The target is ribosomal RNA small subunit methyltransferase G from Nautiliales.

Target sequence: MNKFDIFTNELLKWNKVHKFTNYKTPEEIREQIEDSLYPLEKIKHYKTALDIGTGAGFPGLVLAIAMPETKWYLVEPLKKRYSFLNYMKIKLNLDNVKIVPSRLEKADIDPVELITTRAVMPTSKIIEISRPYLEKNGKILLYKGSNALEELKEAKVNAEIISKGNRNYIFIKDI

Starting nanobody, numbered sequentially along the chain: QVQLQESGGGLVQAGGSLRLSCAASGNTYLLYYMGWYRQAPGKEREFVAAIYGNGSTNYADSVKGRFTISRDNAKNTVYLQMNSLKPEDTAVYYCASIGIGYWGQGTQVTVSS

Co-folded model of the target and the binder:
């Protein structure tokens, strides 16, 4: 079994015991994996990356599996969530992953080349909290729904957008 | 969800060249970090070369300057051009989606002296 099959099976088990997420079928989880991976064709190699609010693994754990030569900080403050992420780190032997059990603004992480998030926050707020953790010429990748274009316009940033249905994947640079 | 099939292996004299191909089928956006590994008899599988979706590459020190990895995203195919082959390059060569864990079945490369 590949690492995404293992992740899917373990998340389903945790959902039964812990009421962890609303995903009830392997197909629902695979859809979230595919969503996380969709923008990867546009991602160059990065040495370091940070995911804000990884939750049950999206997008940060999924990206860390797919980008094994990138050091990933998965920033997640809620104990049930970061306990699952740490369990998956061990089970999948993800030596490139560090789980950071805090809110981003309290994290002791040196700046990184890429910041990702699917967190429910306005784009301007994401940029604000990310700035201290972003290297010069670093980039932000946002996973957004249908309101993404309006939020992006108001933030007045240099960005490229990839869309699939109601999903928008926003690459922000020159911050 | 992804199948990988290697081709292009065979027998070649030392100093010769071979080009391996890895054809992928399925969800192509899952094929972000692709690479080649090799396994000689009685040895562990070792890294050879890797390529990102944007074309950036990495090589094992033992093959730098002799091997070139490339990809054609339109054909969902990754290539390994192997030049100046040595007997110690003899191995089964595997194509992989690195990290995720999709693997091909392997193609034999034999380099005679």
């Amino acid at each position: 079994m590949n690492k995404f099959d293992i992740f899917t099976n373990e998340l389903l088990k945790w959902n039964k015991v812990h009421k962890f997420t609303n995903y009830k079928t392997p197909e629902e989880i695979r859809e979230q994996i595919e969503d996380s991976l969709y923008p990867l064709e546009k991602i160059k190699h990065y040495k370091t990356a940070l995911d804000i609010g990884t939750g049950a693994g999206f997008p940060g754990l999924v990206l860390a599996i797919a980008m094994p030569e990138t050091k990933w900080y998965l920033v997640e403050p809620l104990k049930k969530r970061y306990s699952f992420l740490n369990y998956m780190k061990i089970k999948l032997n993800l030596d490139n992953v560090k789980i950071v059990p805090s809110r981003l603004e309290k994290a002791d992480i040196d700046p990184v080349e890429l910041i990702t998030t699917r967190a429910v926050m306005p784009t301007s707020k994401i940029i604000e909290i990310s700035r201290p953790y972003l290297e010069k010429n670093g980039k932000i990748l946002l996973y957004k729904g249908s309101n993404a274009l309006e939020e992006l316009k108001e933030a007045k940033v240099n960005a490229e957008i990839i869309s699939k249905g109601n999903r928008n994947y926003i690459f922000i640079k020159d911050i | 969800q992804v199948q990988l099939q290697e081709s292009g292996g065979g027998l070649v004299q030392a100093g010769g060249s071979l080009r391996l191909s890895c054809a992928a089928s399925g969800n192509t956006y899952l094929l972000y970090y692709m690479g080649w590994y090799r396994q000689a008899p009685g040895k562990e599988r070792e890294f050879v070369a890797a390529i990102y979706g944007n074309g950036s590459t990495n090589y094992a020190d033992s093959v730098k300057g002799r091997f070139t990895i490339s990809r054609d995203n339109a054909k969902n195919t990754v290539y390994l051009q192997m030049n100046s082959l040595k007997p110690e390059d003899t191995a089964v060569y595997y194509c992989a989606s690195i990290g995720i864990g999709y693997w091909g079945q392997g193609t034999q490369v034999t380099v005679s002296s």

All structures here, and the effect of every swap, are inferred from computer predictions rather than measured.

## Mutant 1: position 100

What does p.Ile100Glu, in the nanobody's CDR3, do?

It is predicted to weaken binding. Ile100 rests against the target's Phe4 and Ala66 and shares a backbone hydrogen bond with its Lys3, whereas the mutant cannot be placed reliably. In this sequence, glutamate probably fails to make up for the lost nonpolar packing. The starting design remains the parent sequence.

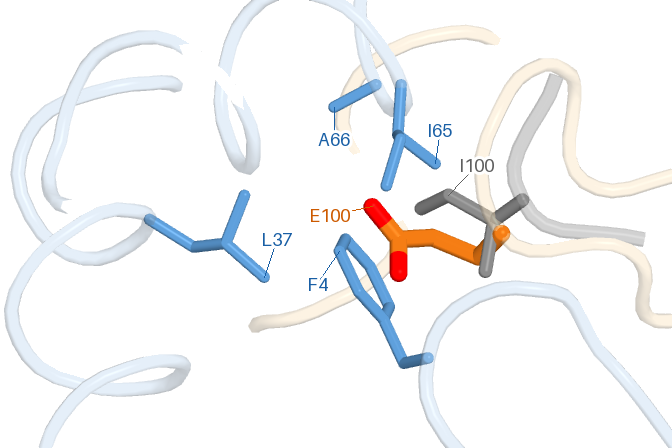
The p.Ile100Glu swap overlaid on the parent pose, with the old side chain gray, the new one orange, and target Phe4, Leu37, Ile65 and Ala66 blue. These views use one predicted model apiece and draw its polar contacts as dashes; the description keeps to bonds found in a majority of the models.

## Mutant 2: positions 98 and 99

How do p.Ile98Thr and p.Gly99Lys fare together in CDR3?

The pair is predicted to be harmful and is dropped. Both original residues only graze the target, near its Ile65 and Pro68, and the mutant has no dependable binding position. Added polarity at 98 or a long, charged side chain at 99 may suit this nonpolar patch poorly, but the effects cannot be separated.

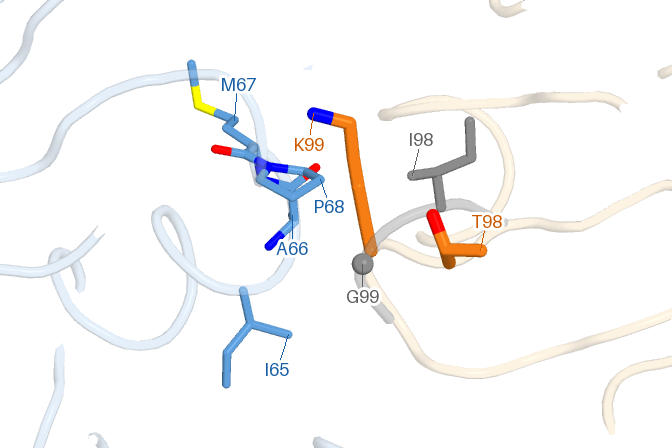
Swaps p.Ile98Thr and p.Gly99Lys on the parent pose, beside target Ile65, Ala66, Met67 and Pro68.

## Mutant 3: position 52

What follows from p.Tyr52Phe in CDR2?

The mutant is expected to be a weaker binder, so tyrosine stays. Tyr52 lies against target His45 and hydrogen-bonds to it; with phenylalanine, the nanobody's placement becomes uncertain. Because the swap keeps the ring and removes only the hydroxyl, that polar group appears to matter.

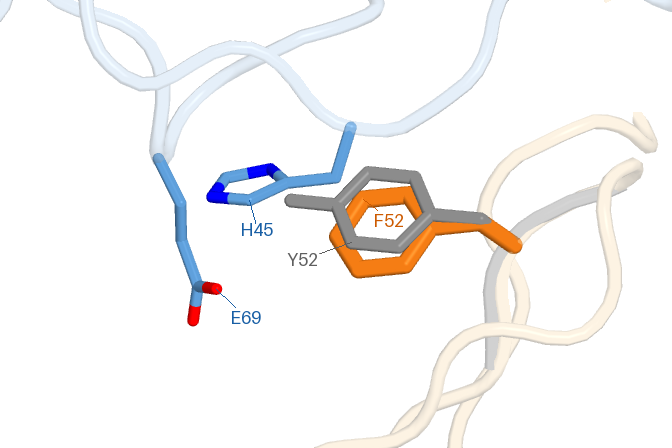
The p.Tyr52Phe swap on the parent pose, with target His45 and Glu69.

## Mutant 4: position 98

How does CDR3 respond to p.Ile98Phe?

Weaker binding is predicted, and the parent sequence stands. Ile98 makes only glancing contact with target Ile65, Ala66 and Pro68, and no convincing complex emerges with phenylalanine. Light contact need not mean spare room: a rigid aromatic ring may be too bulky here.

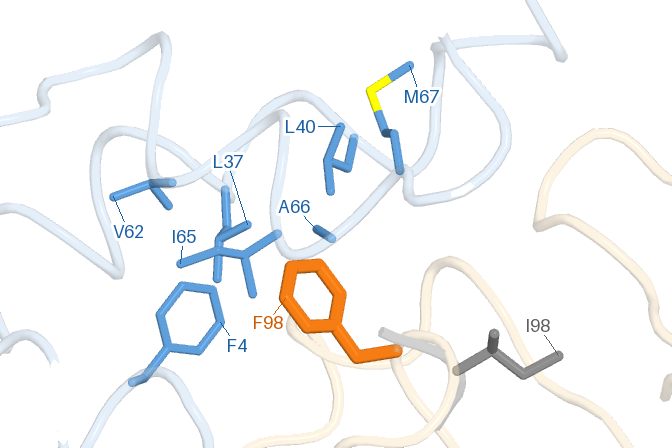
The p.Ile98Phe swap on the parent pose, among target residues including Phe4, Leu40, Ile65 and Ala66.

## Mutant 5: position 33

What is the effect of p.Tyr33His in CDR1?

This swap is predicted to be harmful and is not kept. Tyr33 leans on target Pro68 and Glu69, hydrogen-bonding to the latter, while the mutant's position is unresolved. Histidine's shorter side chain may be unable to cover the same surface or reach the same partner.

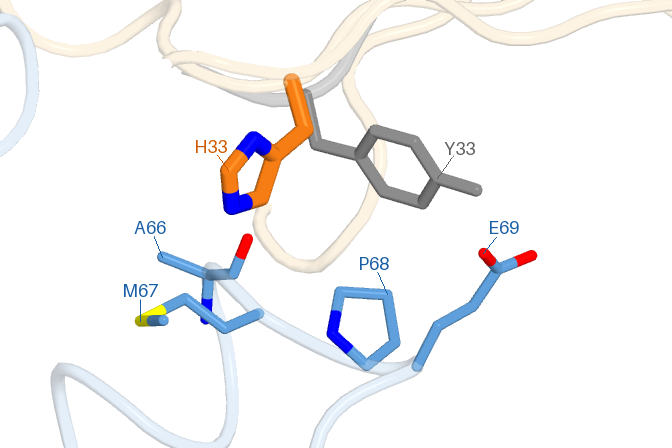
The p.Tyr33His swap on the parent pose, facing target Ala66, Met67, Pro68 and Glu69.

## Mutant 6: positions 54 and 99

What happens when p.Asn54Tyr in CDR2 joins p.Gly99Ser in CDR3?

Together they are predicted to weaken binding, so neither carries forward. Asn54 sits against target Lys44, and Gly99 skims target Lys3, Ile65 and Pro68. The mutant yields no trustworthy contacts to compare. Both swaps add bulk close to the target, so crowding at either site is possible.

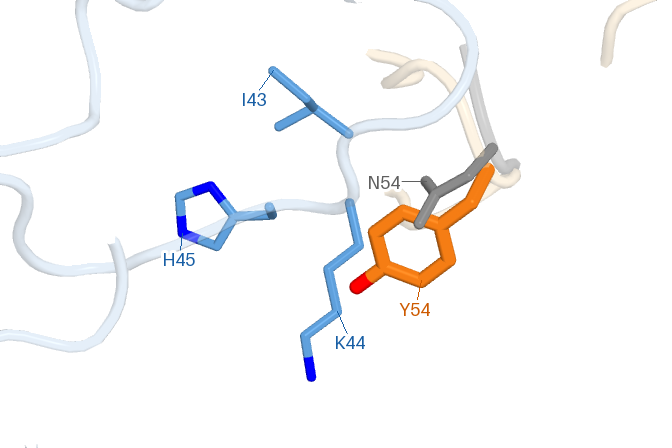
The p.Asn54Tyr swap on the parent pose, near target Ile43, Lys44 and His45.

## Mutant 7: positions 33 and 52

How does the nanobody fare with p.Tyr33Glu in CDR1 and p.Tyr52Ser in CDR2?

It is expected to be a weaker binder, and both tyrosines stay. They supply packing and hydrogen bonds across the target's loop residues His45, Pro68 and Glu69; without them, no clear binding arrangement is found. Losing the rings is a plausible cause, and the new glutamate might also repel target Glu69.

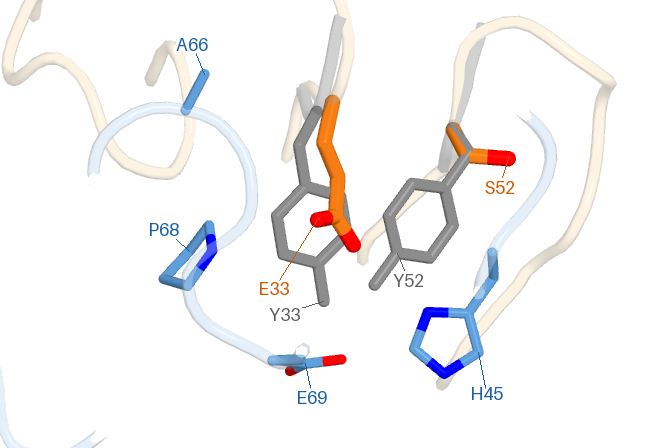
Swaps p.Tyr33Glu and p.Tyr52Ser on the parent pose, with target His45, Ala66, Pro68 and Glu69.

## Mutant 8: positions 53 and 58

What do p.Gly53Arg and p.Asn58Tyr do together in CDR2?

They are predicted to strengthen binding greatly, and this mutant becomes the parent sequence. Gly53 has no lasting contact, but Arg53 lies against Glu41 on a target helix and forms a salt bridge with it. Tyr58 gives up asparagine's hydrogen bond to target Glu69 without finding a steady partner, and the nanobody's Leu30 loses its packing with target Leu37. The salt bridge is a plausible source of the gain, although neither swap is tested alone.

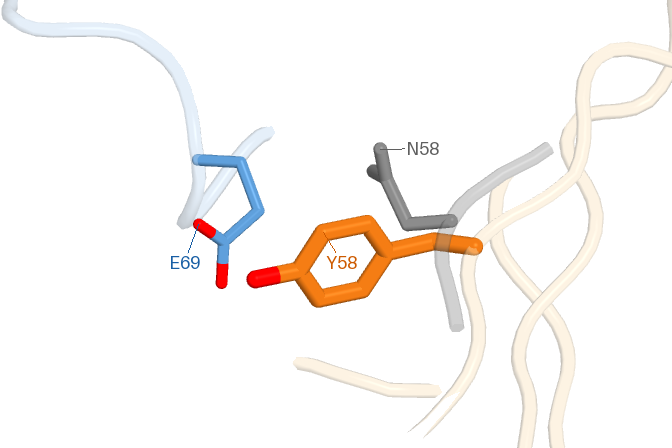
The p.Asn58Tyr swap, shown with target Glu69.

## Mutant 9: position 56

What comes of p.Ser56His in CDR2?

It is predicted to be very harmful, so serine stays. Ser56 has no consistent contact with the target, and histidine merely brushes target His45. These contacts do not explain so large a loss.

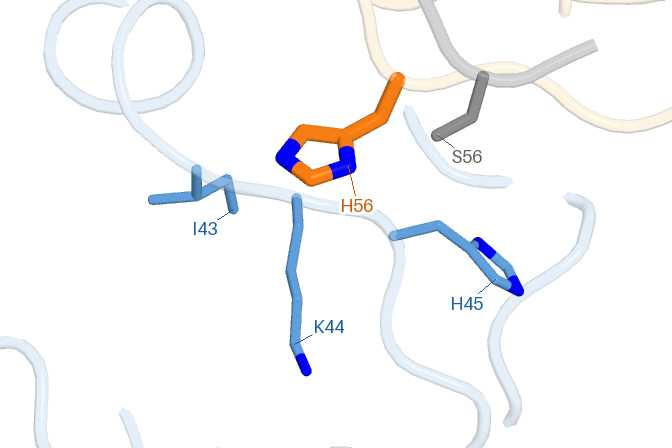
The p.Ser56His swap beside target Ile43, Lys44 and His45.

## Mutant 10: positions 29 and 32

How does CDR1 respond to p.Tyr29Phe with p.Tyr32Arg?

A much weaker binder is expected, and the pair is discarded. Tyr29 lies along the target's helical Glu34, Leu37 and Tyr38. Tyr32 nestles against target Leu40, Ile43 and Met67 and hydrogen-bonds to the backbone of target Lys44. The mutant has no credible placement. Arginine may fit that nonpolar surface poorly, though the missing hydroxyl at 29 could also contribute.

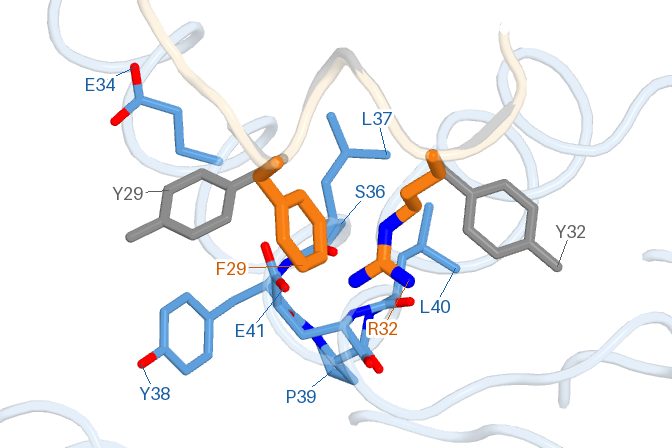
Swaps p.Tyr29Phe and p.Tyr32Arg on the parent pose, with target residues including Glu34, Leu37, Tyr38 and Leu40.

## Mutant 11: position 54

What is the effect of p.Asn54Asp in CDR2?

The swap is predicted to be helpful and joins the parent sequence. Asn54 presses against target Lys44, whereas Asp54 only lightly meets that lysine and the neighboring His45, so closer packing does not explain the gain. Aspartate adds negative charge at nearly the same size and may attract the lysine from a distance.

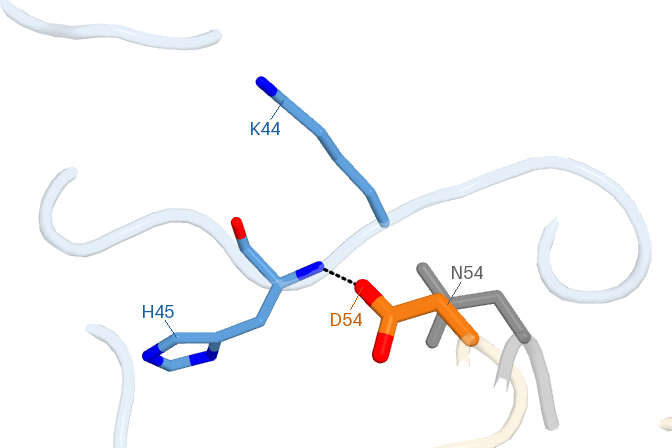
The p.Asn54Asp swap next to target Lys44 and His45.

## Mutant 12: positions 53 and 100

What happens with p.Arg53Trp in CDR2 and p.Ile100Leu in CDR3?

Binding is predicted to weaken sharply, leaving the parent sequence unchanged. Arg53 pairs with target Glu41, while Ile100 contacts target Asn2, Phe4 and Ala66 and bonds to the backbone of target Lys3. Where the mutant sits is unclear. Tryptophan cannot form the salt bridge, and leucine branches differently from isoleucine; either could be costly.

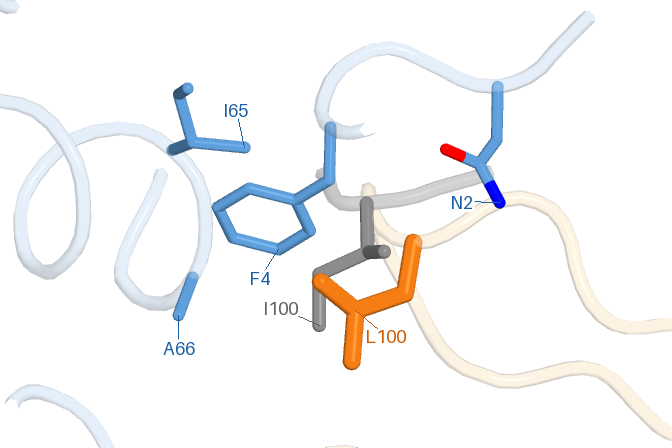
The p.Ile100Leu swap among target Asn2, Phe4, Ile65 and Ala66.

## Mutant 13: positions 32 and 100

How do p.Tyr32Phe in CDR1 and p.Ile100Gln in CDR3 fare?

This combination is predicted to be very harmful and is set aside. No reliable complex is modelled. Phenylalanine lacks the hydroxyl that Tyr32 offers the backbone of target Lys44, and glutamine puts a neutral polar group where Ile100 meets target Phe4 and Ala66. One or both changes may account for the loss.

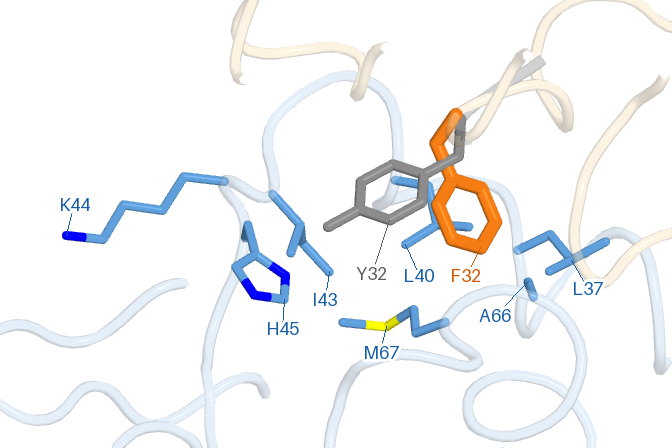
The p.Tyr32Phe swap on the parent pose, with target residues including Leu40, Ile43, Lys44 and Met67.

## Mutant 14: positions 32 and 53

What follows from p.Tyr32Gly in CDR1 plus p.Arg53Gln in CDR2?

The mutant is expected to be a far weaker binder and is not kept. Its position on the target is uncertain. Glycine removes the side chain that covers target Leu40 and Met67 and bonds to target Lys44, while glutamine lacks the charge that pairs with target Glu41. Both losses plausibly matter, in unknown proportions.

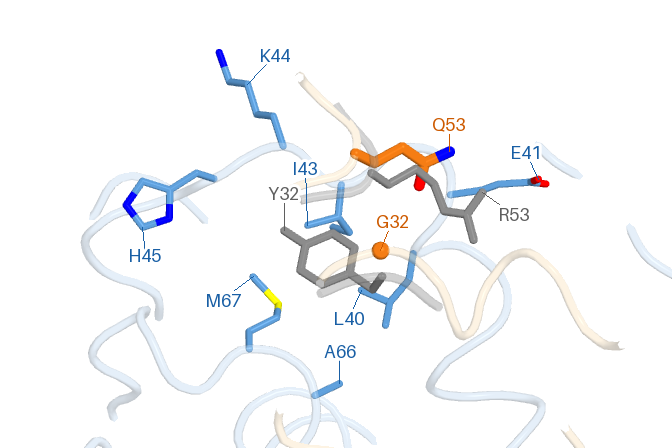
Swaps p.Tyr32Gly and p.Arg53Gln near target residues including Leu40, Glu41, Lys44 and Met67.

## Mutant 15: positions 98 and 100

What do p.Ile98Val and p.Ile100Glu do together in CDR3?

A much stronger binder is expected, and both swaps enter the parent sequence. Where Ile98 only grazes the target, the smaller Val98 settles against its Phe4 and Ala66. Glu100 gives up isoleucine's nonpolar contacts but keeps the backbone hydrogen bond to target Lys3, adding packing and a salt bridge with that lysine.

Other contacts adjust. The nanobody's Tyr29 gains packing with target Glu41, and its Tyr32 with target Lys44. Its Tyr52 trades a hydrogen bond to target His45 for one to the backbone of target Glu69, while its Leu30 and Tyr33 lose packing with target Phe4 and Glu69, respectively.

In mutant 1, p.Ile100Glu alone is predicted to be harmful. Valine may take over the nonpolar patch and free glutamate to pair with the lysine, but the intervening CDR2 swaps could also explain the difference.

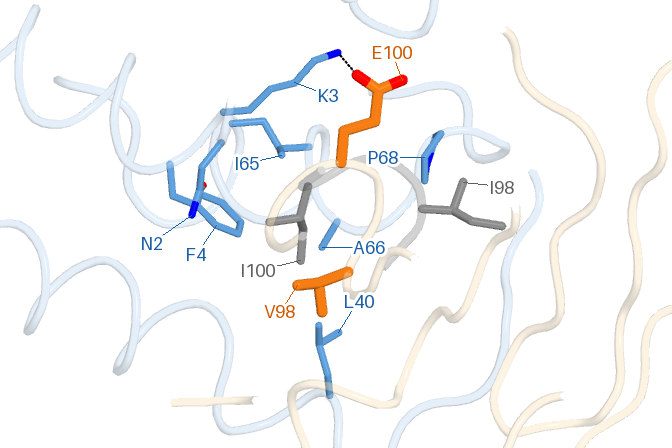
Swaps p.Ile98Val and p.Ile100Glu with target residues including Asn2, Lys3, Phe4 and Ala66.

## Mutant 16: position 100

How does CDR3 respond to p.Glu100Gln?

The swap is predicted to weaken binding greatly, so glutamate stays. Gln100 keeps none of Glu100's interactions with target Lys3 and finds no stable substitute. The nanobody shifts, its Tyr29 losing packing with target Tyr38 and a backbone hydrogen bond to target Glu41, and its Arg53 losing the salt bridge there. Since glutamine is similar in size, the negative charge probably helps anchor the whole arrangement.

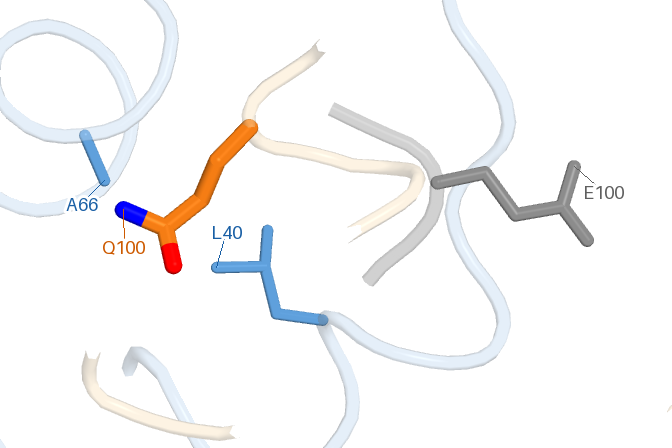
The p.Glu100Gln swap, with the parent overlaid on the mutant's pose, near target Leu40 and Ala66.

## Mutant 17: positions 52 and 98

What comes of p.Tyr52Phe in CDR2 with p.Val98Ile in CDR3?

The pair is predicted to be very harmful and is dropped. Tyr52 touches target His45, Met67 and Glu69, hydrogen-bonding to the glutamate's backbone and side chain, while Val98 fits against target Phe4 and Ala66. The mutant cannot be positioned with confidence. Losing the hydroxyl probably hurts, as in mutant 3, and isoleucine's extra bulk may add to the loss.

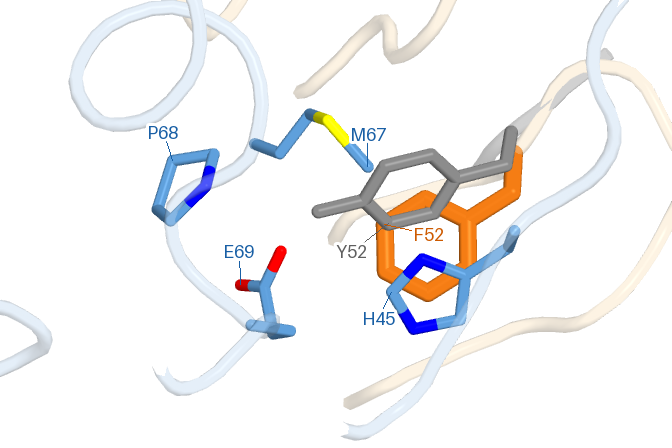
The p.Tyr52Phe swap on the parent pose, beside target His45, Met67, Pro68 and Glu69.

## What the predictions favor

The best design by prediction is mutant 15, which is expected to be a far stronger binder than the starting nanobody. It carries p.Gly53Arg, p.Asn54Asp, p.Asn58Tyr, p.Ile98Val and p.Ile100Glu.

Final sequence: QVQLQESGGGLVQAGGSLRLSCAASGNTYLLYYMGWYRQAPGKEREFVAAIYRDGSTYYADSVKGRFTISRDNAKNTVYLQMNSLKPEDTAVYYCASVGEGYWGQGTQVTVSS

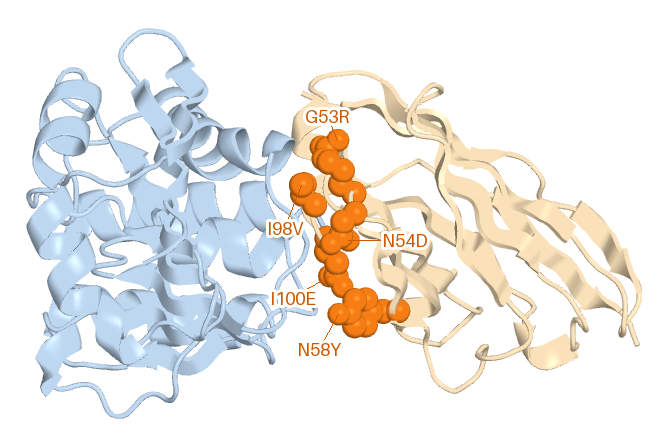
The whole final complex, with the target pale blue, the nanobody pale orange, and side chains that differ from the start as orange spheres.

The predictions favor tyrosines across the nanobody's binding face. Tyr29 covers target Leu37, Tyr38 and Glu41, and Tyr33 meets target Pro68. Tyr32 and Tyr52 combine ring packing around target Met67 with hydrogen bonds to target Lys44 and Glu69, respectively. In the final complex, Tyr58 also reaches target His45 and Glu69.

They also favor complementary charges: Arg53 for target Glu41, Asp54 beside target Lys44, and Glu100 for target Lys3. That glutamate is favored only in the sequence that also has the CDR2 swaps and a compact, nonpolar Val98 against target Phe4 and Ala66.

They disfavor removing the hydroxyl at nanobody position 52, histidine at 33 or 56, phenylalanine at 98, and neutralizing Glu100 once its salt bridge is established. Replacing the nanobody's Tyr29, Tyr32, Arg53 or Gly99 also looks unfavorable, though that evidence comes only from paired swaps.